# Shaping a nanobody against a Crp/Fnr family regulator

The target is a Crp/Fnr family transcriptional regulator from Flavobacteriaceae, or possibly one domain of it.

Target sequence: MIRADKDILNYILSLEKKSSKYIVLHQVKPKSKIIKQNHNTSNIYVLKSGIAKCYLTTENGNEFIQEFFGEGQLFGEVEAIHDTLSICSVESINEVQVYAINKNYFKELLTKDKNFNTLILKTLTNKIAYKAHRHSYNQFNSIHSNIKRLEKIFPELMRIISKQDIADYLGVTLRSLNRALKNQVEP

Starting nanobody (VHH, 124 residues): QVKLEESGGGLVQAGGSLRLSCAASERTSSIKLMAWFRQAPGAEREFVAVIAVKGGSTYYADSVKGRFTISRDNAKVTVYLQMNNLKREDTAVYFCAVDNIPLFSTRSEDYLYWGQGTQVTVSS

In silico complex, binder last:
Amino acid sequence: MIRADKDILNYILSLEKKSSKYIVLHQVKPKSKIIKQNHNTSNIYVLKSGIAKCYLTTENGNEFIQEFFGEGQLFGEVEAIHDTLSICSVESINEVQVYAINKNYFKELLTKDKNFNTLILKTLTNKIAYKAHRHSYNQFNSIHSNIKRLEKIFPELMRIISKQDIADYLGVTLRSLNRALKNQVEP
Amino acid sequence: QVKLEESGGGLVQAGGSLRLSCAASERTSSIKLMAWFRQAPGAEREFVAVIAVKGGSTYYADSVKGRFTISRDNAKVTVYLQMNNLKREDTAVYFCAVDNIPLFSTRSEDYLYWGQGTQVTVSS
């Protein structure tokens, strides 16, 4: 889900023209937290431009990247729907523009706007399908295969993210990642 | 294990030019990224330039843009740094580095293999 999702972004753009009180565009500097793990949020977000990471920090201080977010990505919706604290942090990697949508307005749209409701349901089901595929692939494939897949699917990221980000995304230490890269056994 | 051998360093007057070379010990298809870093006395190692093996895309530190050119030899795993209009601030040990993924990184910790370095000294 790090590819552009123009349907959500176009819908938010149309709503912004009508309801500028509840939808605000923010400029976010690199390495800035948009959502903090274990905190309340007042907004749901849609990424207009730039790249962000969604990650968990464990009790030991280790970071695990759940996903990289790109243009059109929706986030903060899970905790808004459930009225819970955020499970993950979301942090900009480069300069980001993001729409902040008032949480109560978002919930009203889900009830009153059938087209918006359908769009969000499709977005959530796509996220579930993507997460299921990614989880299976990461569990059953080598570090080399996972890196090749990331390079193939998302070559743009290779200009922006760090090697530590790759390690965190794969759920390995940087040392383990480097060891695997040095032991190049090609069929 | 990849071994990197730098050459071409030396003493040069300000405004002069040098060409650095770095050759990998053996041809290996695993190298995807080749870069130059430098370290001045008492300073941290800093990024200079990087080139992707596939496609030849380049990226330069702002301090060297327009003066330095990174290139590579298609026939060998060799990377070059052409340094023009050298300044006293360019005095440093220059290091060649390579990595096995095409991650365009300015961070030294993102590179797997390093050369021993070659001294470049720019005099007034």

The site lies in the helices and loops near the target's C-terminus, between Ile147 and Glu186, where hydrophobic and charged side chains mix. Numbering runs sequentially along each chain and follows no antibody scheme. All the structures and binding effects here are computed predictions, with no laboratory measurement behind them. Each mutant is built on the best design so far, the template, and compared with it.

## The CDR loops and the target's C-terminal end

Mutating serine 30 to phenylalanine in CDR1, with leucine 103 to glutamate and arginine 107 to serine in CDR3, shifts predicted binding unfavorably. Neither this mutant nor the starting design docks convincingly, so contacts cannot tell us why.

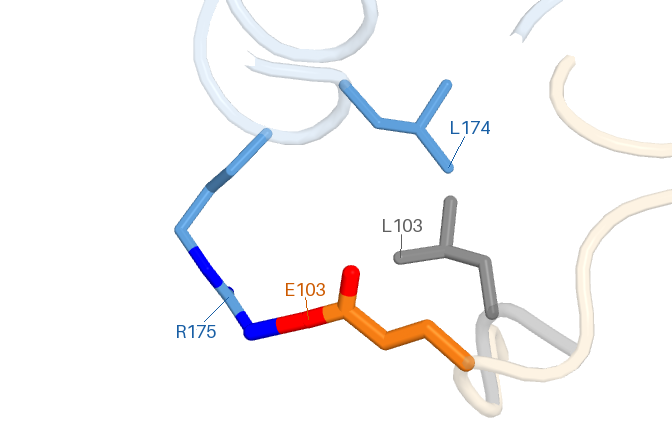
Leucine 103 to glutamate near target Leu174 and Arg175, with the old binder laid onto the new pose, the old side chain gray, the new one orange and target residues blue. Only one of the repeated predictions is pictured each time, with dashes for its possible hydrogen bonds; the discussion ignores those that don't recur across predictions.

With serine 30 to phenylalanine and, in CDR2, tyrosine 59 to leucine, modelled association is disfavored relative to the template. The binder's placement remains uncertain.

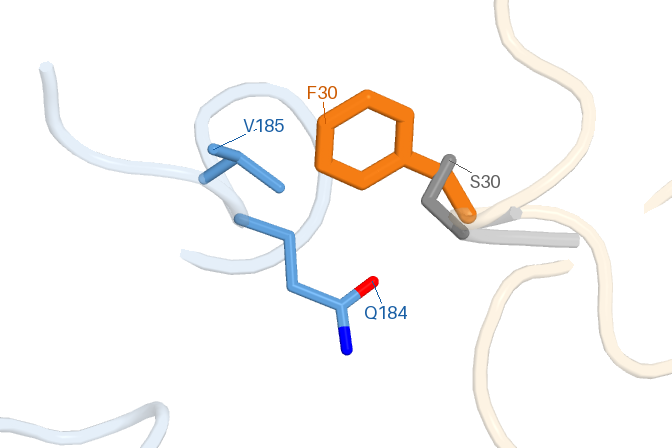
Serine 30 to phenylalanine beside target Gln184 and Val185.

The mutant with phenylalanine 104 to aspartate and arginine 107 to glutamine, both in CDR3, has a lower estimated affinity than the template. Again there is no reliable pose to interpret.

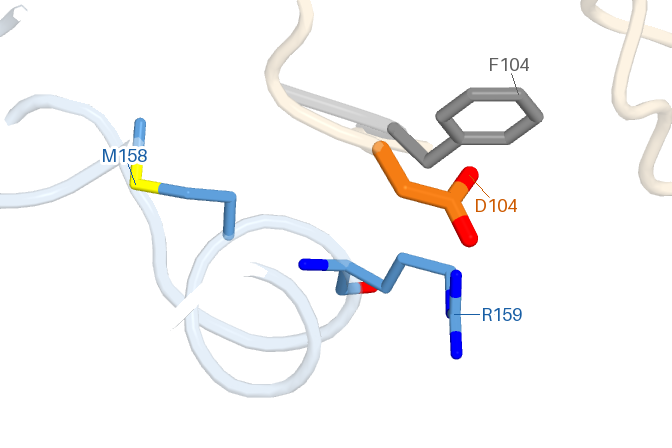
Phenylalanine 104 to aspartate near target Met158 and Arg159.

With serine 30 to phenylalanine, tyrosine 59 to leucine and asparagine 100 to tyrosine, predicted binding is better, and this becomes the template. A defined pose appears: binder Phe30 lies against target Gln184, Val185 and Glu186, while Tyr100 in CDR3 rests on target Leu181. Binder Leu59 makes no lasting contact.

The first two mutations fared worse without the third, so Tyr100 makes the difference in this background. Its ring probably covers the hydrophobic leucine as a small, polar asparagine cannot.

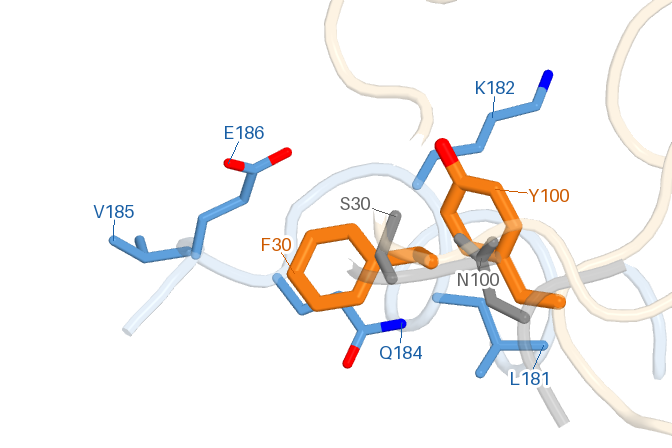
Serine 30 to phenylalanine and asparagine 100 to tyrosine, with target Leu181, Lys182, Gln184, Val185 and Glu186.

## Around target Glu151 and Leu181

Placing tyrosine 100 to phenylalanine and proline 102 to leucine in the template shifts computed binding favorably, and both are kept. The ring at 100 stays on target Leu181. Where Pro102 only grazed target Glu151, Leu102 packs against it and hydrogen-bonds to it through the backbone, plausibly using the amide hydrogen that proline lacks.

Elsewhere, binder Lys32 gains a salt bridge to Glu151, Arg27 bonds to the backbone of target Lys182, and Leu103 meets target Ile161. Binder Glu109 loses its backbone bond to target Asn178.

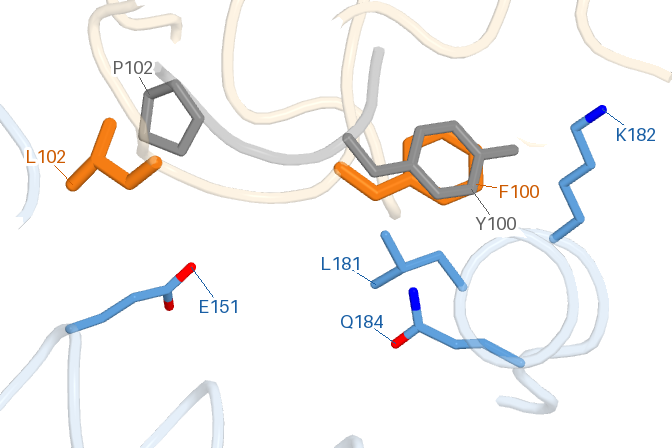
Tyrosine 100 to phenylalanine and proline 102 to leucine, with target Glu151 and Leu181.

For the binder carrying arginine 27 to glutamate and leucine 102 to isoleucine, predicted association is strongly disfavored, and the pose becomes unreliable. Arg27 in CDR1 had bonded to the backbone of target Lys182 and Gln184, a donor role glutamate cannot fill. Isoleucine, branched next to the backbone, might also disturb the bond to target Glu151. Either could be responsible.

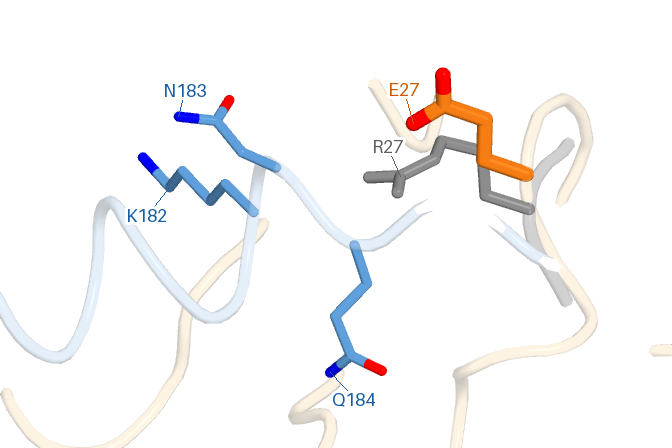
Arginine 27 to glutamate near target Lys182, Asn183 and Gln184.

Returning phenylalanine 100 to tyrosine gives an estimated affinity close to that of the template, which stays unchanged. Both rings sit on target Leu181, so the hydroxyl seems to matter little, and the earlier gain probably came from Leu102.

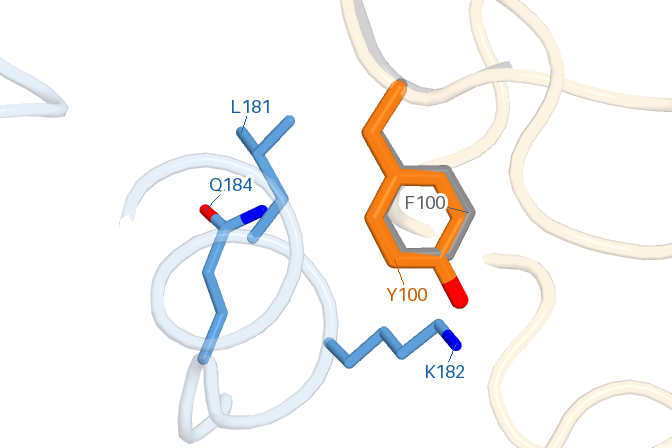
Phenylalanine 100 to tyrosine beside target Leu181, Lys182 and Gln184.

With phenylalanine 100 to tyrosine plus threonine 106 to serine, modelled binding is better, and both are carried forward. Packing on target Leu181 persists. Since tyrosine alone was about neutral, the gain points to Ser106 in CDR3. Neither residue at 106 steadily touches the target, so the contacts leave this unexplained.

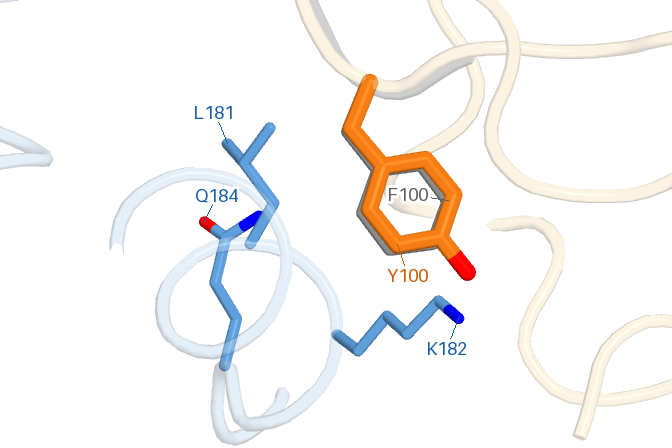
Phenylalanine 100 to tyrosine in the double mutant, with target Leu181, Lys182 and Gln184.

## The surface around target Lys163 and its flanks

Aspartate 110 to valine, in CDR3, shifts predicted binding sharply for the worse. Valine still packs against target Lys163 and bonds to it through its own backbone, but cannot reproduce the aspartate side chain's hydrogen bond to the Lys163 backbone.

That bond may position the wider interface, because binder Leu102 also lets go of target Glu151, and Thr58 loses its backbone bond to target Arg159. Regaining the bond from binder Glu109 to target Asn178 does not compensate.

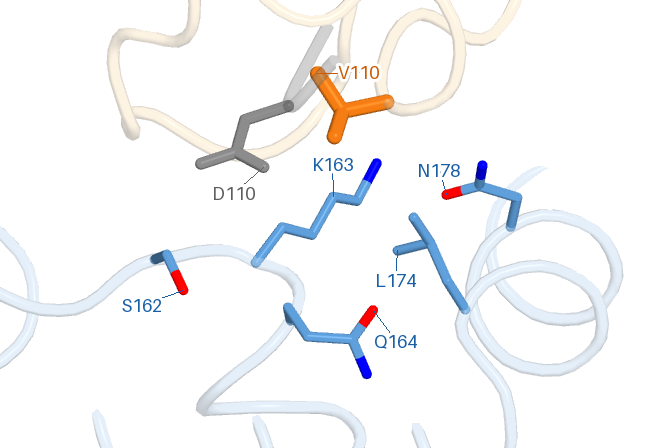
Aspartate 110 to valine among target Ser162, Lys163, Gln164 and Asn178.

With arginine 27 to valine, leucine 103 to tyrosine and arginine 107 to leucine, computed association is heavily disfavored, and no dependable pose remains. In the template, Leu103 nestles among target Met158, Ile161, Ser162, Lys163 and Ile166, where tyrosine may be too bulky. However, the mutant also gives up Arg27's bond to the backbone of target Gln184 and Arg107's packing on target Ser162, so the cause is unresolved.

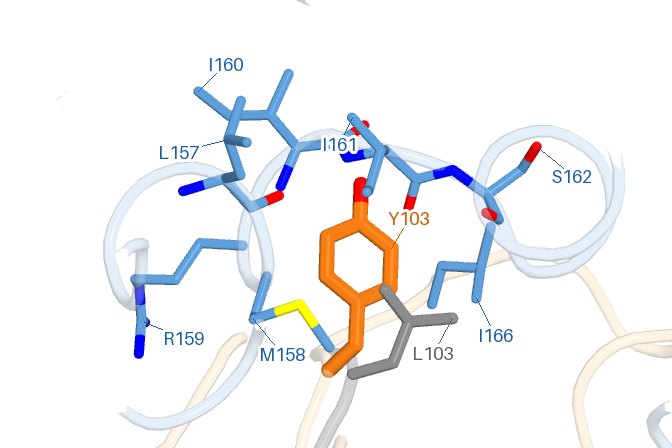
Leucine 103 to tyrosine, laid onto the earlier design's pose, with target Met158, Ile161, Ser162 and Ile166.

The mutant combining tyrosine 100 to leucine, leucine 103 to alanine and arginine 107 to glutamate has a lower estimated affinity. Leu100 keeps target Leu181 and reaches Val185, but Ala103 only skims the hydrophobic patch that leucine filled. Glu107 removes a positive charge near target Lys31, yet loses contact with Ser162.

The binder's N-terminus and Arg27 also settle onto target Val185, while Arg27, Phe30 and Thr58 lose their contacts with target Gln184, Glu186 and Arg159, respectively. Poor filling at 103 is a plausible cause, though it is not isolated.

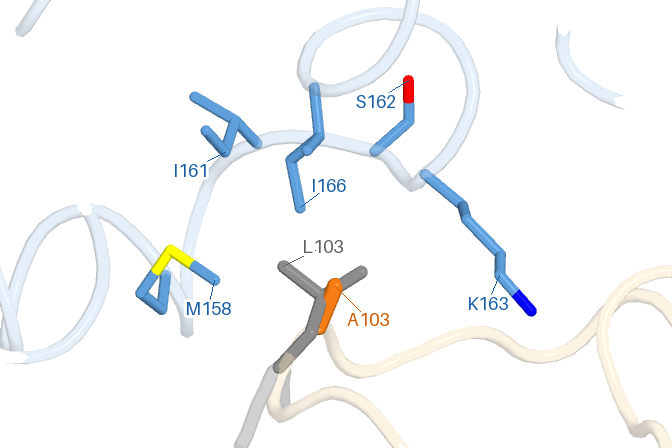
Leucine 103 to alanine among target Met158, Ile161, Ser162, Lys163 and Ile166.

Under arginine 27 to tyrosine, leucine 102 to histidine and leucine 112 to proline, predicted binding is far worse, with no trustworthy placement. Each replaces a contact residue: Arg27 bonded to target Gln184, Leu102 held Glu151, and Leu112 in CDR3 lay along the target helix at Asn178, Leu181 and Lys182. Proline could also distort the loop.

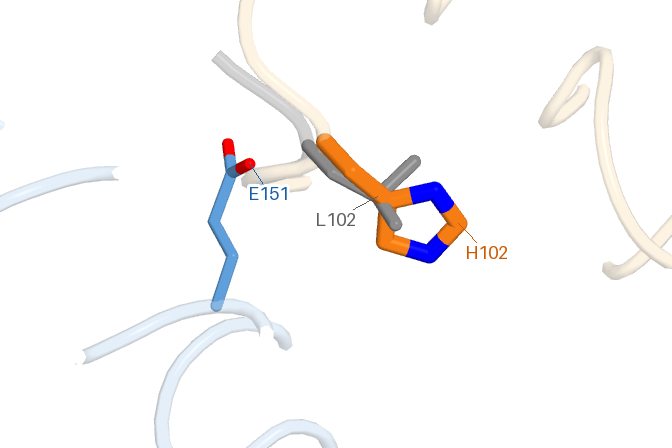
Leucine 102 to histidine beside target Glu151.

Isoleucine 101 to leucine shifts modelled binding unfavorably. Ile101 in CDR3 touches target Ile147, Lys163, Ile166 and Leu181, whereas leucine loses both isoleucines. Binder Leu102 and Thr58 also release target Glu151 and Arg159. The two side chains are isomers, so the fit here probably depends on where the branch sits.

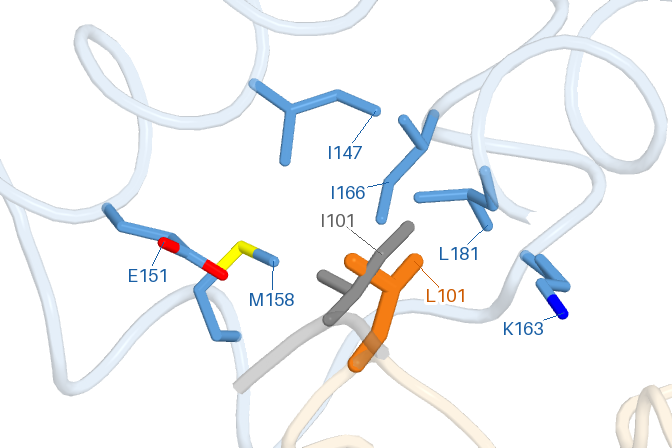
Isoleucine 101 to leucine among target Ile147, Lys163, Ile166 and Leu181.

For the binder with phenylalanine 104 to leucine and aspartate 110 to isoleucine, predicted association is strongly disfavored, and docking becomes uncertain. Phe104 had lain against target Arg159 and paired backbone to backbone with Met158. Isoleucine at 110, like valine, has no side-chain acceptor for the backbone of target Lys163. That may be enough to explain the result, although losing the ring could contribute.

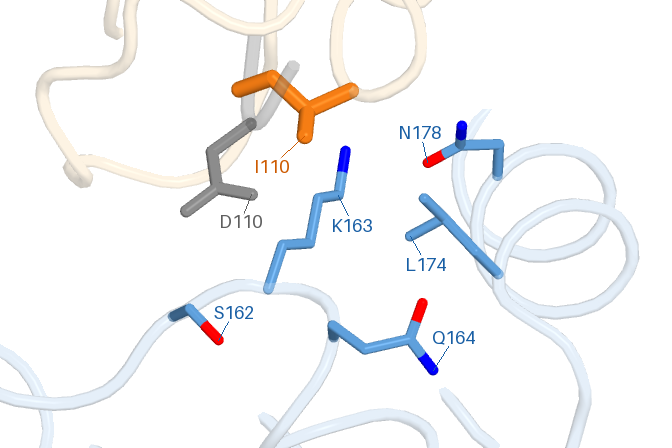
Aspartate 110 to isoleucine near target Ser162, Lys163, Gln164 and Asn178.

## CDR1 and the base of CDR3

The leucine 33 to valine mutant has a higher estimated affinity and becomes the template. Neither side chain at this CDR1 position makes steady contact with the target, so the effect may be indirect, perhaps through loop packing. Binder Asp110 loses the bond from its own backbone to target Lys163 but keeps the one from its side chain, which fits the latter being more important.

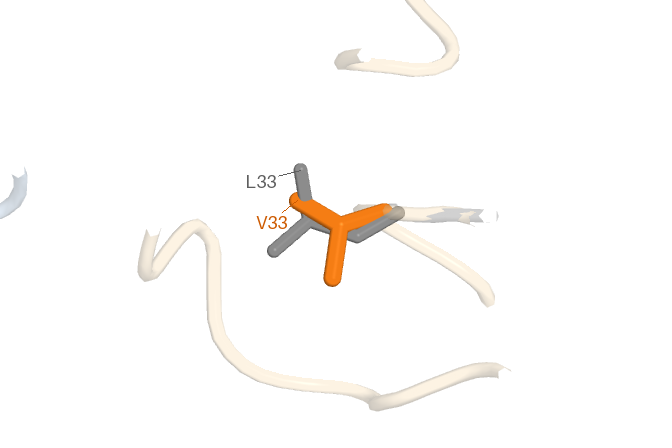
Leucine 33 to valine, with no target residue close enough to be drawn.

With arginine 27 to glutamate and aspartate 99 to valine, computed binding is far worse, and the binder has no settled pose. Arg27 had bonded to the backbone of target Lys182 and Gln184, while Asp99 in CDR3 formed a salt bridge with target Lys163. Neither replacement can do the same job, but their effects cannot be separated.

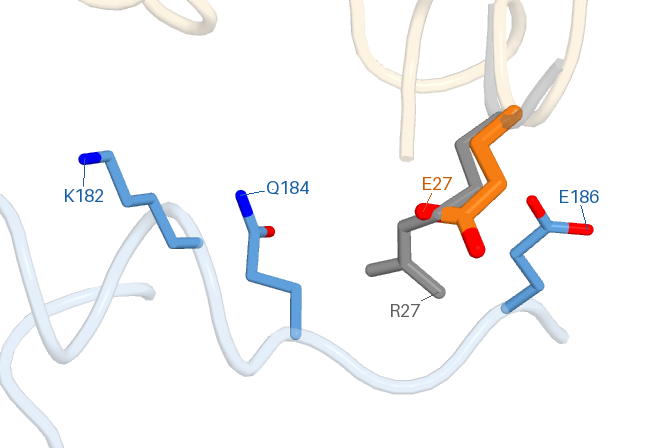
Arginine 27 to glutamate, laid onto the earlier design's pose, with target Lys182, Gln184 and Glu186.

## The interface as a whole

The best design carries serine 30 to phenylalanine, leucine 33 to valine, tyrosine 59 to leucine, asparagine 100 to tyrosine, proline 102 to leucine and threonine 106 to serine. Its predicted binding is far better than the starting design's, and its interface is modelled with moderate confidence.

Final sequence: QVKLEESGGGLVQAGGSLRLSCAASERTSFIKVMAWFRQAPGAEREFVAVIAVKGGSTLYADSVKGRFTISRDNAKVTVYLQMNNLKREDTAVYFCAVDYILLFSSRSEDYLYWGQGTQVTVSS

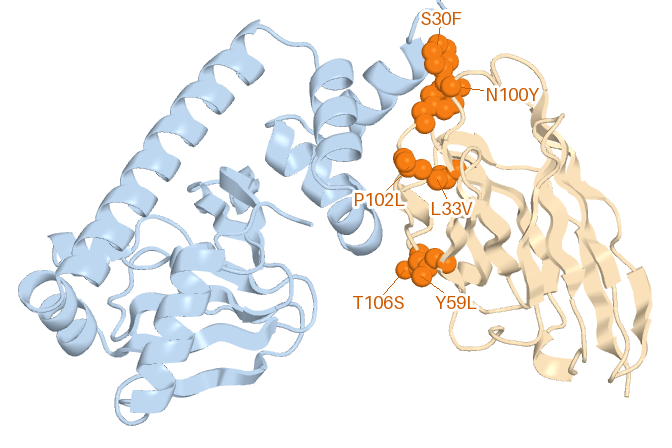
The final complex, with the target pale blue, the binder pale orange and side chains that differ from the start as orange spheres.

The predictions favor a hydrophobic run in the binder's CDR3. That means an aromatic ring at 100 on target Leu181, isoleucine at 101 reaching target Ile147 and Ile166, and leucine at 102 with its backbone free to bond to target Glu151. Leu103 and Phe104 cover the target around Met158 and Arg159 and seem worth keeping, although they were changed only alongside other positions.

Polar contacts surround this core. The best supported is binder Asp110 to the backbone of target Lys163. Less certain are the salt bridges from binder Asp99 to Lys163 and from binder Lys32 to Glu151, and Arg27 as a donor to the target's C-terminal backbone. Binder Phe30 and Leu112 add packing at that end, while the smaller Val33 and Ser106 are favored without steady contact.

The predictions argue against a hydrophobic side chain at 110, altered branching at 101 and, more tentatively, proline at 102, resizing Leu103 or replacing Arg27.